# Reading the interface between a minibinder and a bacterial globin

The target, a globin from Pseudomonadota: MADPYDDLQQSYGRCLRGKNFIERFYEIFLASHPDIAPMFAATDFQKQRMALRRGISAAISHAAGSSLTKRTIDQMATTHSRAGHAPVPPELYRYWVDSLVQAVSEMDPEATPELMARWRQGMGAVVGTFIAQY

The starting design, a 93-residue minibinder: MTFEEFFAEGEREAKAIMKIIAEPEKLSEKTKSLHWARLQILVDFFEHTHDYLENELNEAPDSEGKRKKLFRKQMKQIRKALVSFRKAKGKLL

In silico complex, binder last:
Amino acid sequence: MADPYDDLQQSYGRCLRGKNFIERFYEIFLASHPDIAPMFAATDFQKQRMALRRGISAAISHAAGSSLTKRTIDQMATTHSRAGHAPVPPELYRYWVDSLVQAVSEMDPEATPELMARWRQGMGAVVGTFIAQY
Amino acid sequence: MTFEEFFAEGEREAKAIMKIIAEPEKLSEKTKSLHWARLQILVDFFEHTHDYLENELNEAPDSEGKRKKLFRKQMKQIRKALVSFRKAKGKLL
Repeated sequence: MADPYDDLQQSYGRCLRGKNFIERFYEIFLASHPDIAPMFAATDFQKQRMALRRGISAAISHAAGSSLTKRTIDQMATTHSRAGHAPVPPELYRYWVDSLVQAVSEMDPEATPELMARWRQGMGAVVGTFIAQY
Repeated sequence: MTFEEFFAEGEREAKAIMKIIAEPEKLSEKTKSLHWARLQILVDFFEHTHDYLENELNEAPDSEGKRKKLFRKQMKQIRKALVSFRKAKGKLL
């Protein structure tokens, strides 16, 4: 039986229903590596935050095995590939994961080390897919 | 997965959620958080697909009129569904 990752969805819901989760994630992410901020320079601030949120949504849904994710994951993988419209070098994904986990740990009132390990596990699947299609 | 399969799957999931949240005042905060996240994920998938189609539409040469017309139709379908998804999210605030 595939893991539905209801715990990640609940955690994500708590973070999103609070204030400033995506903004805090964005702050941590931009500060995590000098190559990251330039990747967002051509996109307005609202679109930058939406892109980060969409990545999280894709990752959770992919980890949960949703059939809905395949088209979206394939589209995102193409976009972030070497020849895509917004290429993401594979070495930068660890900063995305680390920054996301940090933001959740700060913003989810129910955060625990076990939940943070679950977040890392869930994010690994989609990151592996994006790296493989680079 | 074709666009039509993607769209039908998303609508099916949204309908299932809408049944669960029909009386939001009876839902626990745990249930609200779960279904808020599910709806936000649907919004994100549909918004992403809309933006992807918009980019494809803008890059397609004018000689591909049928393809461009299909993209516009699909984007319109997505925008209509997004109205419904966002309204459902509002019930859980």

The site on the target is mostly helical. It combines a set of arginines (R14, R17, R53, R54 and R71) with nonpolar side chains such as L16, I60 and M76, and polar ones such as Q10, S57, T72 and Q75. A target loop adds S67 and L68. The binder lays helix 2 across this surface, while helix 1 meets the loop and the end of helix 3 reaches target R17.

All structures and binding outcomes here are computer predictions, not measurements. Each round compares a variant with the reference, the best design so far, and its mutations carry forward only if it becomes the new reference.

## 1. What does F6W do in helix 1?

Prediction: F6W makes little difference, so the starting design remains the reference. Both rings rest against target L68 and R71, and tryptophan adds a hydrogen bond to the L68 backbone. Losses elsewhere may offset this, as binder A37 parts from target Q9 and binder F45 from target T69.

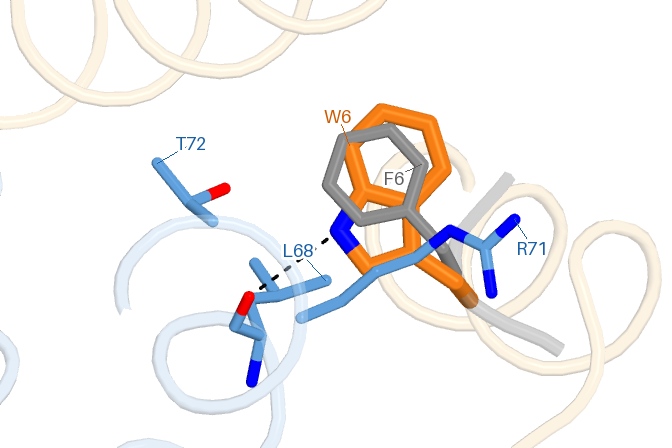
F6W near target L68, R71 and T72, with the old side chain in gray, the new one in orange and target residues in blue. Dashes in these pictures mark polar contacts in a single prediction; a bond that most other predictions lack is treated as absent in the text.

## 2. How does D44L/Y52W fare in helix 2?

Prediction: D44L/Y52W comes out far behind. In the reference, binder D44 forms a salt bridge with target R53 and a hydrogen bond with target S57, while binder Y52 touches target Q75. The variant cannot be placed reliably, so its contacts are unknown. Leucine can make neither of aspartate's polar bonds, but either mutation could be responsible.

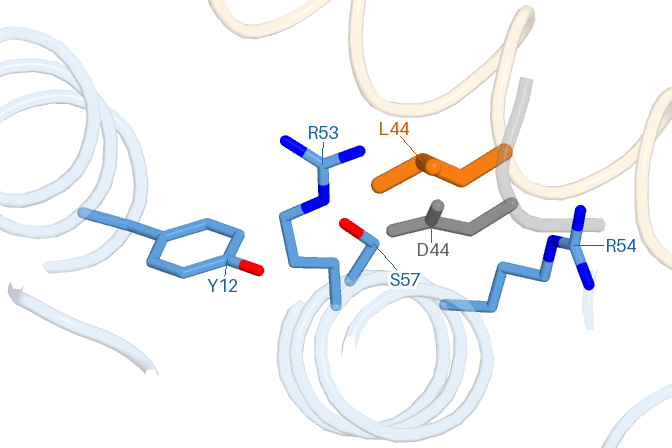
D44L with target Y12, R53, R54 and S57.

## 3. What follows from S33Y/L42Y?

Prediction: S33Y/L42Y is expected to hurt. In helix 2, Y33 lies against target G13, R14 and R17 but lacks serine's hydrogen bond to R17. Binder Y42 meets target L68, which leucine only grazes, and binder R38 gains a salt bridge to target D6. These added contacts bring no net benefit, and the cost cannot be assigned to one tyrosine.

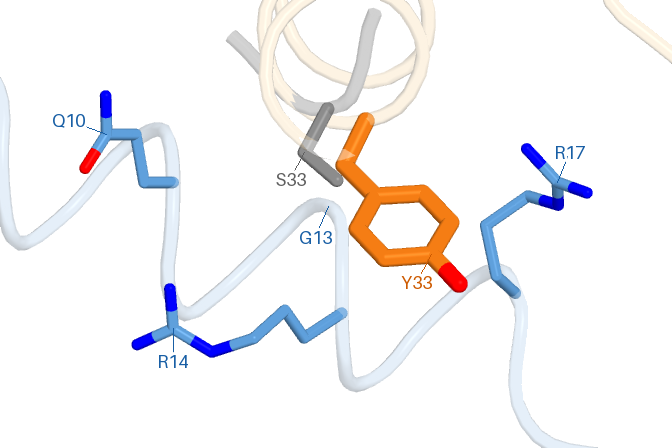
S33Y beside target Q10, G13, R14 and R17.

## 4. What happens with D44W?

Prediction: The calculation strongly disfavors D44W, and gives no dependable bound arrangement. A bulky, neutral ring replaces the small carboxylate that bonds to target R53 and S57. The loss of those bonds, crowding, or both could explain the result.

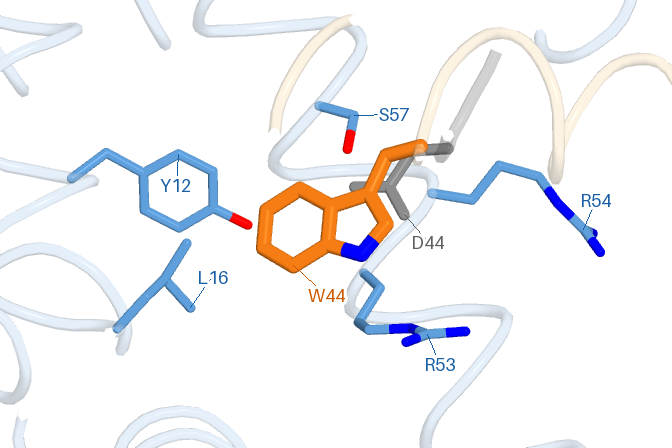
D44W among target Y12, L16, R53, R54 and S57.

## 5. How does D44Q compare?

Prediction: D44Q is expected to reduce affinity sharply, again leaving the binder's placement uncertain. Glutamine can form hydrogen bonds, but it is longer than aspartate and has no charge to pair with target R53. Polarity alone appears insufficient here.

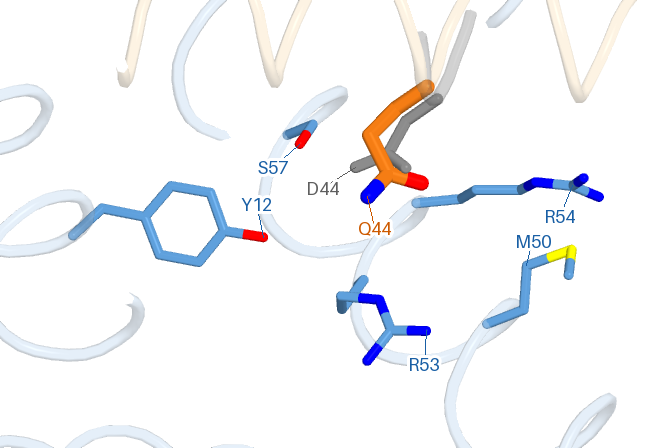
D44Q with target Y12, M50, R53, R54 and S57.

## 6. What is the effect of F3I/L42V?

Prediction: F3I/L42V comes out behind the reference. In helix 1, I3 settles against target R71, which phenylalanine only brushes. In helix 2, the shorter V42 loses leucine's faint touch on target L68. These small shifts do not clearly explain the decline.

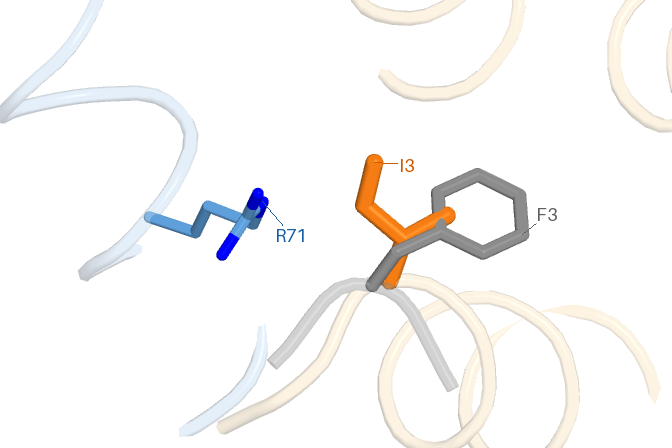
F3I next to target R71.

## 7. Does L34F change the outlook?

Prediction: L34F is about level with the reference, which is still the starting design. The ring keeps leucine's contacts from helix 2 to target Q9 and Q10 and extends to target D6. These polar neighbors may offer little reward for extra nonpolar surface.

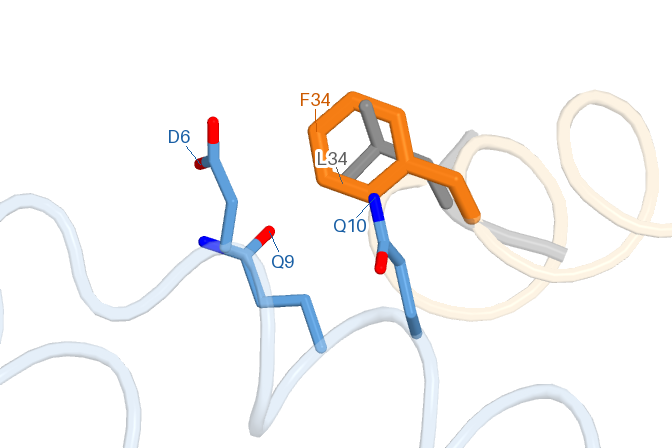
L34F alongside target D6, Q9 and Q10.

## 8. What does F45L do in helix 2?

Prediction: F45L is expected to enhance affinity, and this variant becomes the reference. Leucine retains contact with target L68, T69 and T72, giving up the ring's reach to target S57, A58 and S61. Binder S33 also shifts, hydrogen bonding to the backbone of target Q10 and R14 in place of R17. A smaller nonpolar side chain at position 45 may let the helix sit more comfortably, even though it touches less.

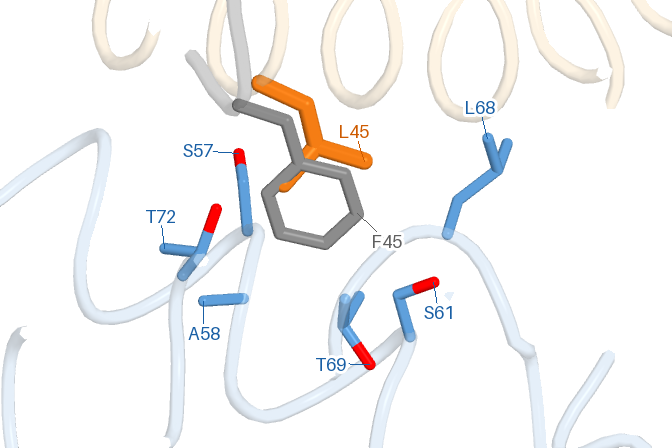
F45L amid target S57, A58, S61, L68, T69 and T72.

## 9. How does F6W/Y52T perform?

Prediction: F6W/Y52T comes out ahead, and both mutations join F45L in the reference. Binder W6 stays against target L68 and hydrogen bonds to its backbone, while losing target R71. Binder T52 keeps tyrosine's contact with target Q75 and adds a hydrogen bond to it. F6W alone is neutral in round 1, which hints at a role for threonine, but the background differs and the gain may need both.

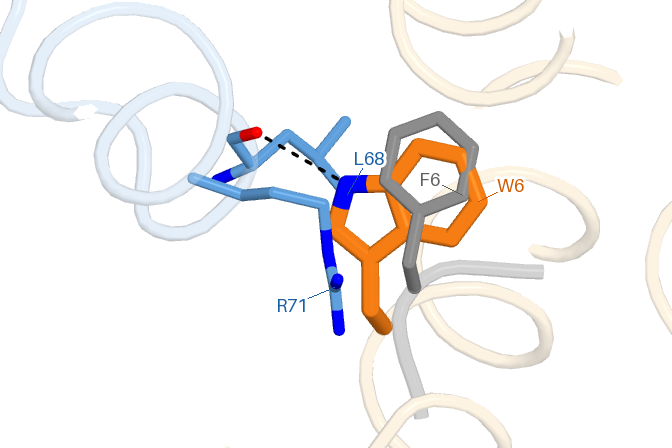
F6W beside target L68 and R71.

## 10. What comes of E29D/E47L?

Prediction: E29D/E47L leaves expected binding about the same and is not kept. The shorter D29 loses the salt bridge to target R17, and nonpolar L47 loses those to target R53 and R54. Binder S33 regains its hydrogen bond to target R17, which may compensate. Alternatively, these helix 2 salt bridges may be worth little, as is common where water competes for the charges.

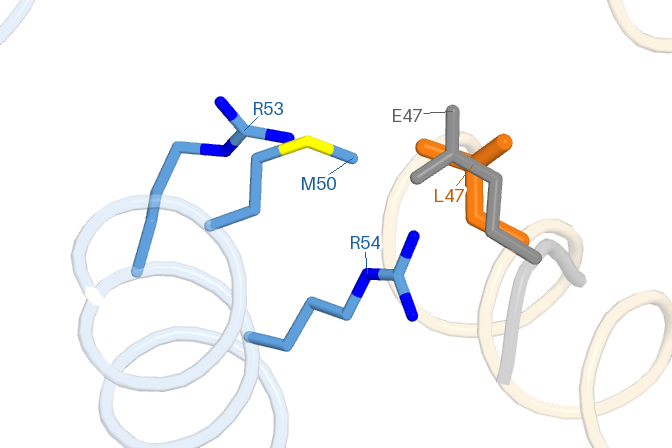
E47L near target M50, R53 and R54.

## 11. What does W36Y change?

Prediction: W36Y is favored by the calculation and enters the reference. Either ring, projecting from helix 2, lies against target L16 and R17. With tyrosine, binder S33 hydrogen bonds to target R17 and binder E47 rests against target R54, while binder I41 loses target Y12. The smaller ring may preserve useful packing while letting its neighbors settle.

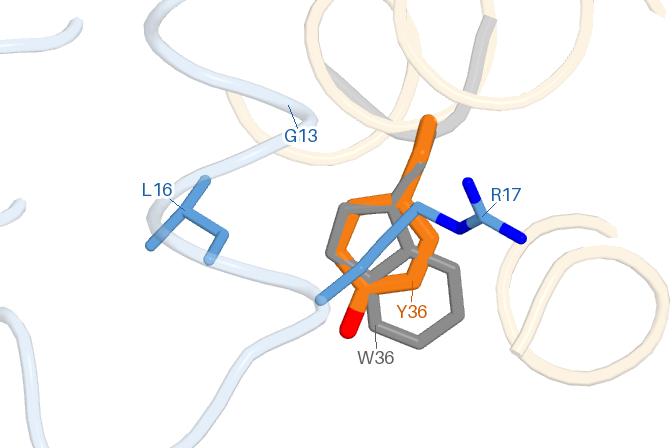
W36Y with target G13, L16 and R17.

## 12. How does Q40E fare?

Prediction: Q40E neither helps nor hurts appreciably, so Q40 stays. Glutamate keeps the contacts from helix 2 to target L16 and R53 and adds a salt bridge with that arginine. The cost of drawing a charge partly out of water may cancel the attraction.

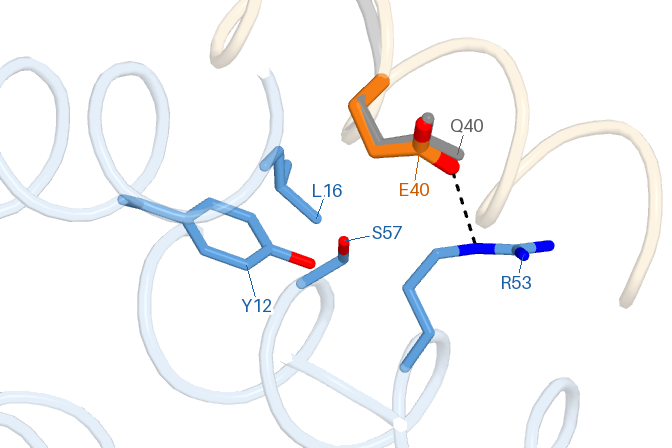
Q40E among target Y12, L16, R53 and S57.

## 13. What happens with E29W/L45Y?

Prediction: E29W/L45Y falls far behind. Binder W29 trades the salt bridge to target R17 for contacts with target R14, P109 and E110. Binder Y45 keeps target T69 and T72, reaches A58, and hydrogen bonds to S61 and the S57 backbone. Since leucine also outranks phenylalanine, a ring may be too bulky at position 45, although W29 could share the blame.

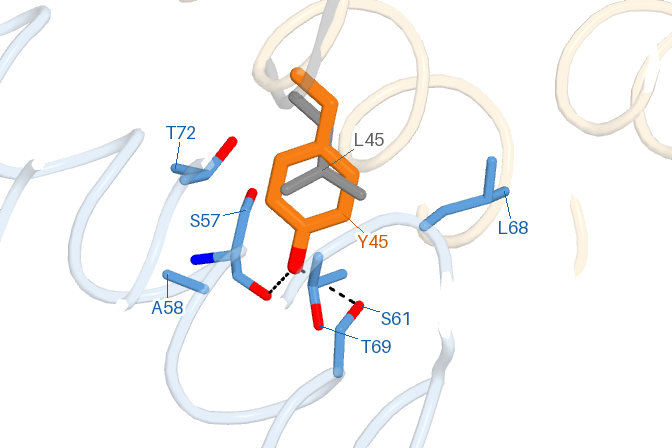
L45Y amid target S57, A58, S61, L68, T69 and T72.

## 14. What is the effect of S33D/T52Y?

Prediction: S33D/T52Y roughly ties with the reference and is set aside. Binder D33 replaces serine's hydrogen bond to target R17 with a salt bridge. Binder Y52 touches target Q75 without threonine's hydrogen bond. A gain and a loss may cancel, or both changes may matter little.

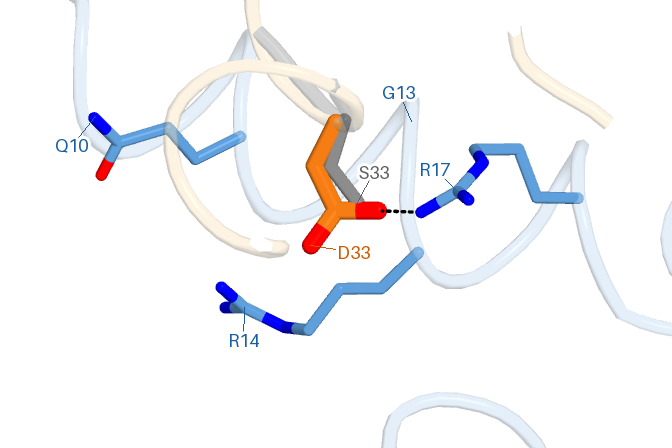
S33D beside target Q10, G13, R14 and R17.

## 15. How does E47D compare?

Prediction: With E47D, expected affinity is essentially unchanged, and the reference stands. The shorter acid loses the salt bridges to target R53 and R54 and only skims the latter. Together with round 10, this suggests that the bridges from binder position 47 are dispensable.

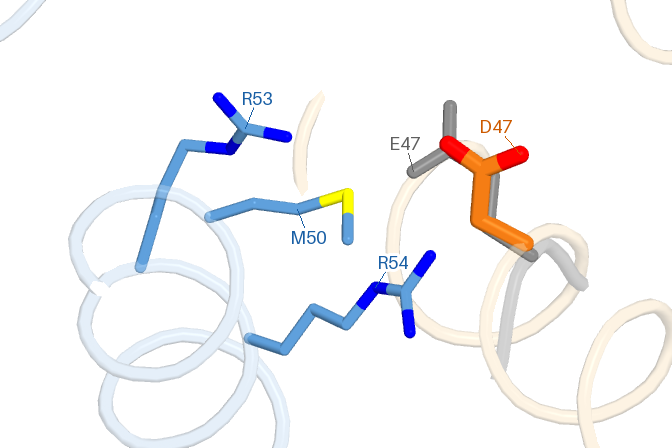
E47D near target M50, R53 and R54.

## 16. What follows from D44Q/L92E?

Prediction: D44Q/L92E is expected to hurt badly. Binder Q44 still touches target R54 and S57, but loses the salt bridge to R53 and the hydrogen bond to S57. In helix 3, E92 forms a salt bridge with target R17 in place of a backbone hydrogen bond. Round 5 makes D44Q the likely cause, and the new bridge does not rescue the design.

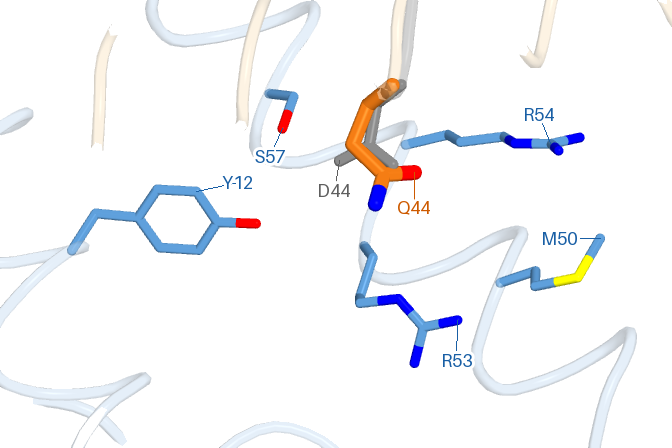
D44Q surrounded by target Y12, M50, R53, R54 and S57.

## 17. What does D44R do?

Prediction: D44R is disfavored by the calculation. Arginine still lies against target R53, R54 and S57, but loses aspartate's polar bonds and brings a positive charge close to R53. The decline is milder than with neutral glutamine or tryptophan, so charge alone cannot explain the order. What these replacements share is the loss of a short carboxylate.

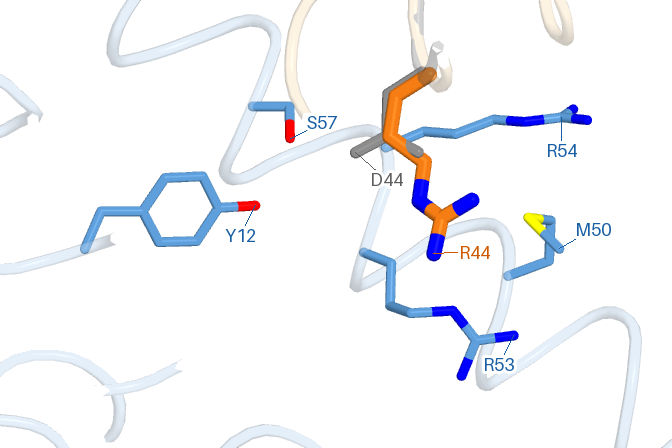
D44R with target Y12, M50, R53, R54 and S57.

## 18. How does Y36E perform?

Prediction: Y36E is expected to reduce affinity greatly. Glutamate forms a salt bridge with target R17 but gives up the ring's packing against target L16 and R17. Binder K32 and S33 also lose contact with target R17 and R14, respectively. Covering this patch seems more valuable than pairing with its charge.

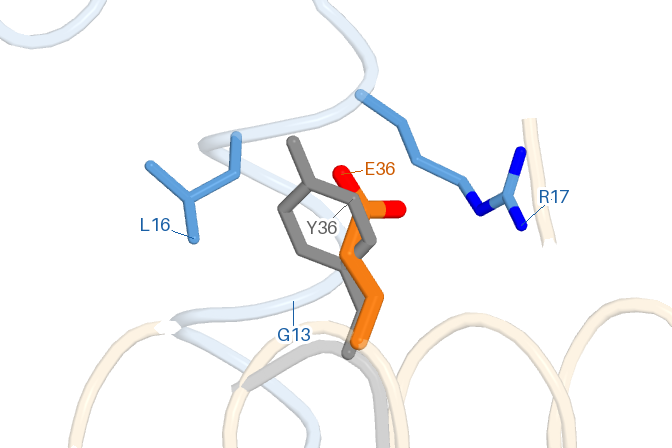
Y36E next to target G13, L16 and R17.

## 19. What comes of Y36P/L42Y?

Prediction: Y36P/L42Y comes out behind, leaving the reference in place. Binder P36 loses the ring's hold on target L16 and R17, and proline may also distort helix 2. Binder Y42 makes fuller contact with target L68 than leucine does. Losing the ring at position 36 is a plausible cause, but L42Y also appears in the disfavored pair of round 3.

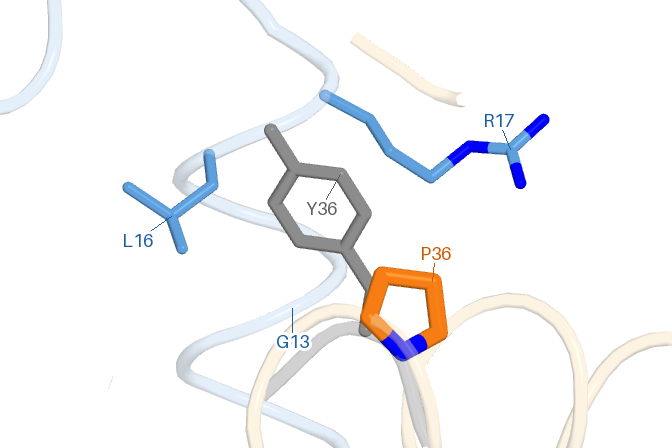
Y36P alongside target G13, L16 and R17.

## The best design in the series

The last reference carries F6W/W36Y/F45L/Y52T. It comes out far ahead of the starting design in the prediction, and its interface is modelled with confidence.

Its sequence: MTFEEWFAEGEREAKAIMKIIAEPEKLSEKTKSLHYARLQILVDLFEHTHDTLENELNEAPDSEGKRKKLFRKQMKQIRKALVSFRKAKGKLL

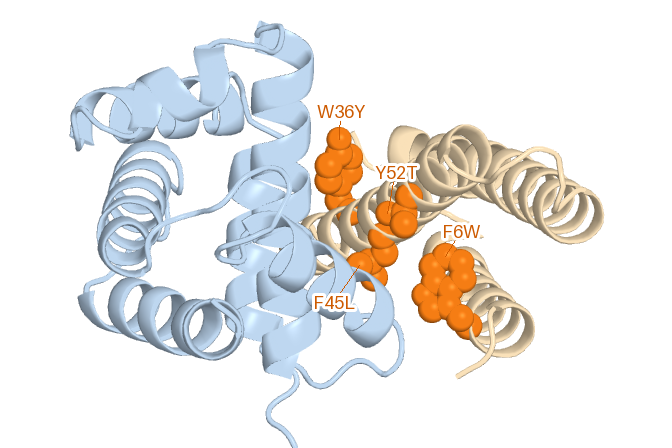
The whole final complex, with the target in pale blue, the binder in pale orange and the side chains that differ from the start as orange spheres.

## What this target wants from a binder

The predictions favor an interface carried by binder helix 2, with aspartate at position 44 bonding to target R53 and S57. Every variant that replaces it falls behind. At position 36 they favor an aromatic ring over target L16 and R17, with tyrosine ahead of tryptophan. At position 45 they favor a moderate nonpolar side chain, leucine, against target T69 and T72.

Toward the edge of the site, binder W6 and T52 are favored as a pair, hydrogen bonding to the target's L68 backbone and to Q75, though their separate shares are unresolved. Binder positions 34, 40 and 47 appear more forgiving of the changes tried.

The calculations argue against replacing binder D44, removing the ring at position 36 or putting a ring at position 45. Changes to binder L42 also merit caution, although they are tested only in pairs. An extra contact or salt bridge does not reliably improve predicted binding, even on this arginine-rich surface, so the favored side chain is one whose size and chemistry both fit its particular spot.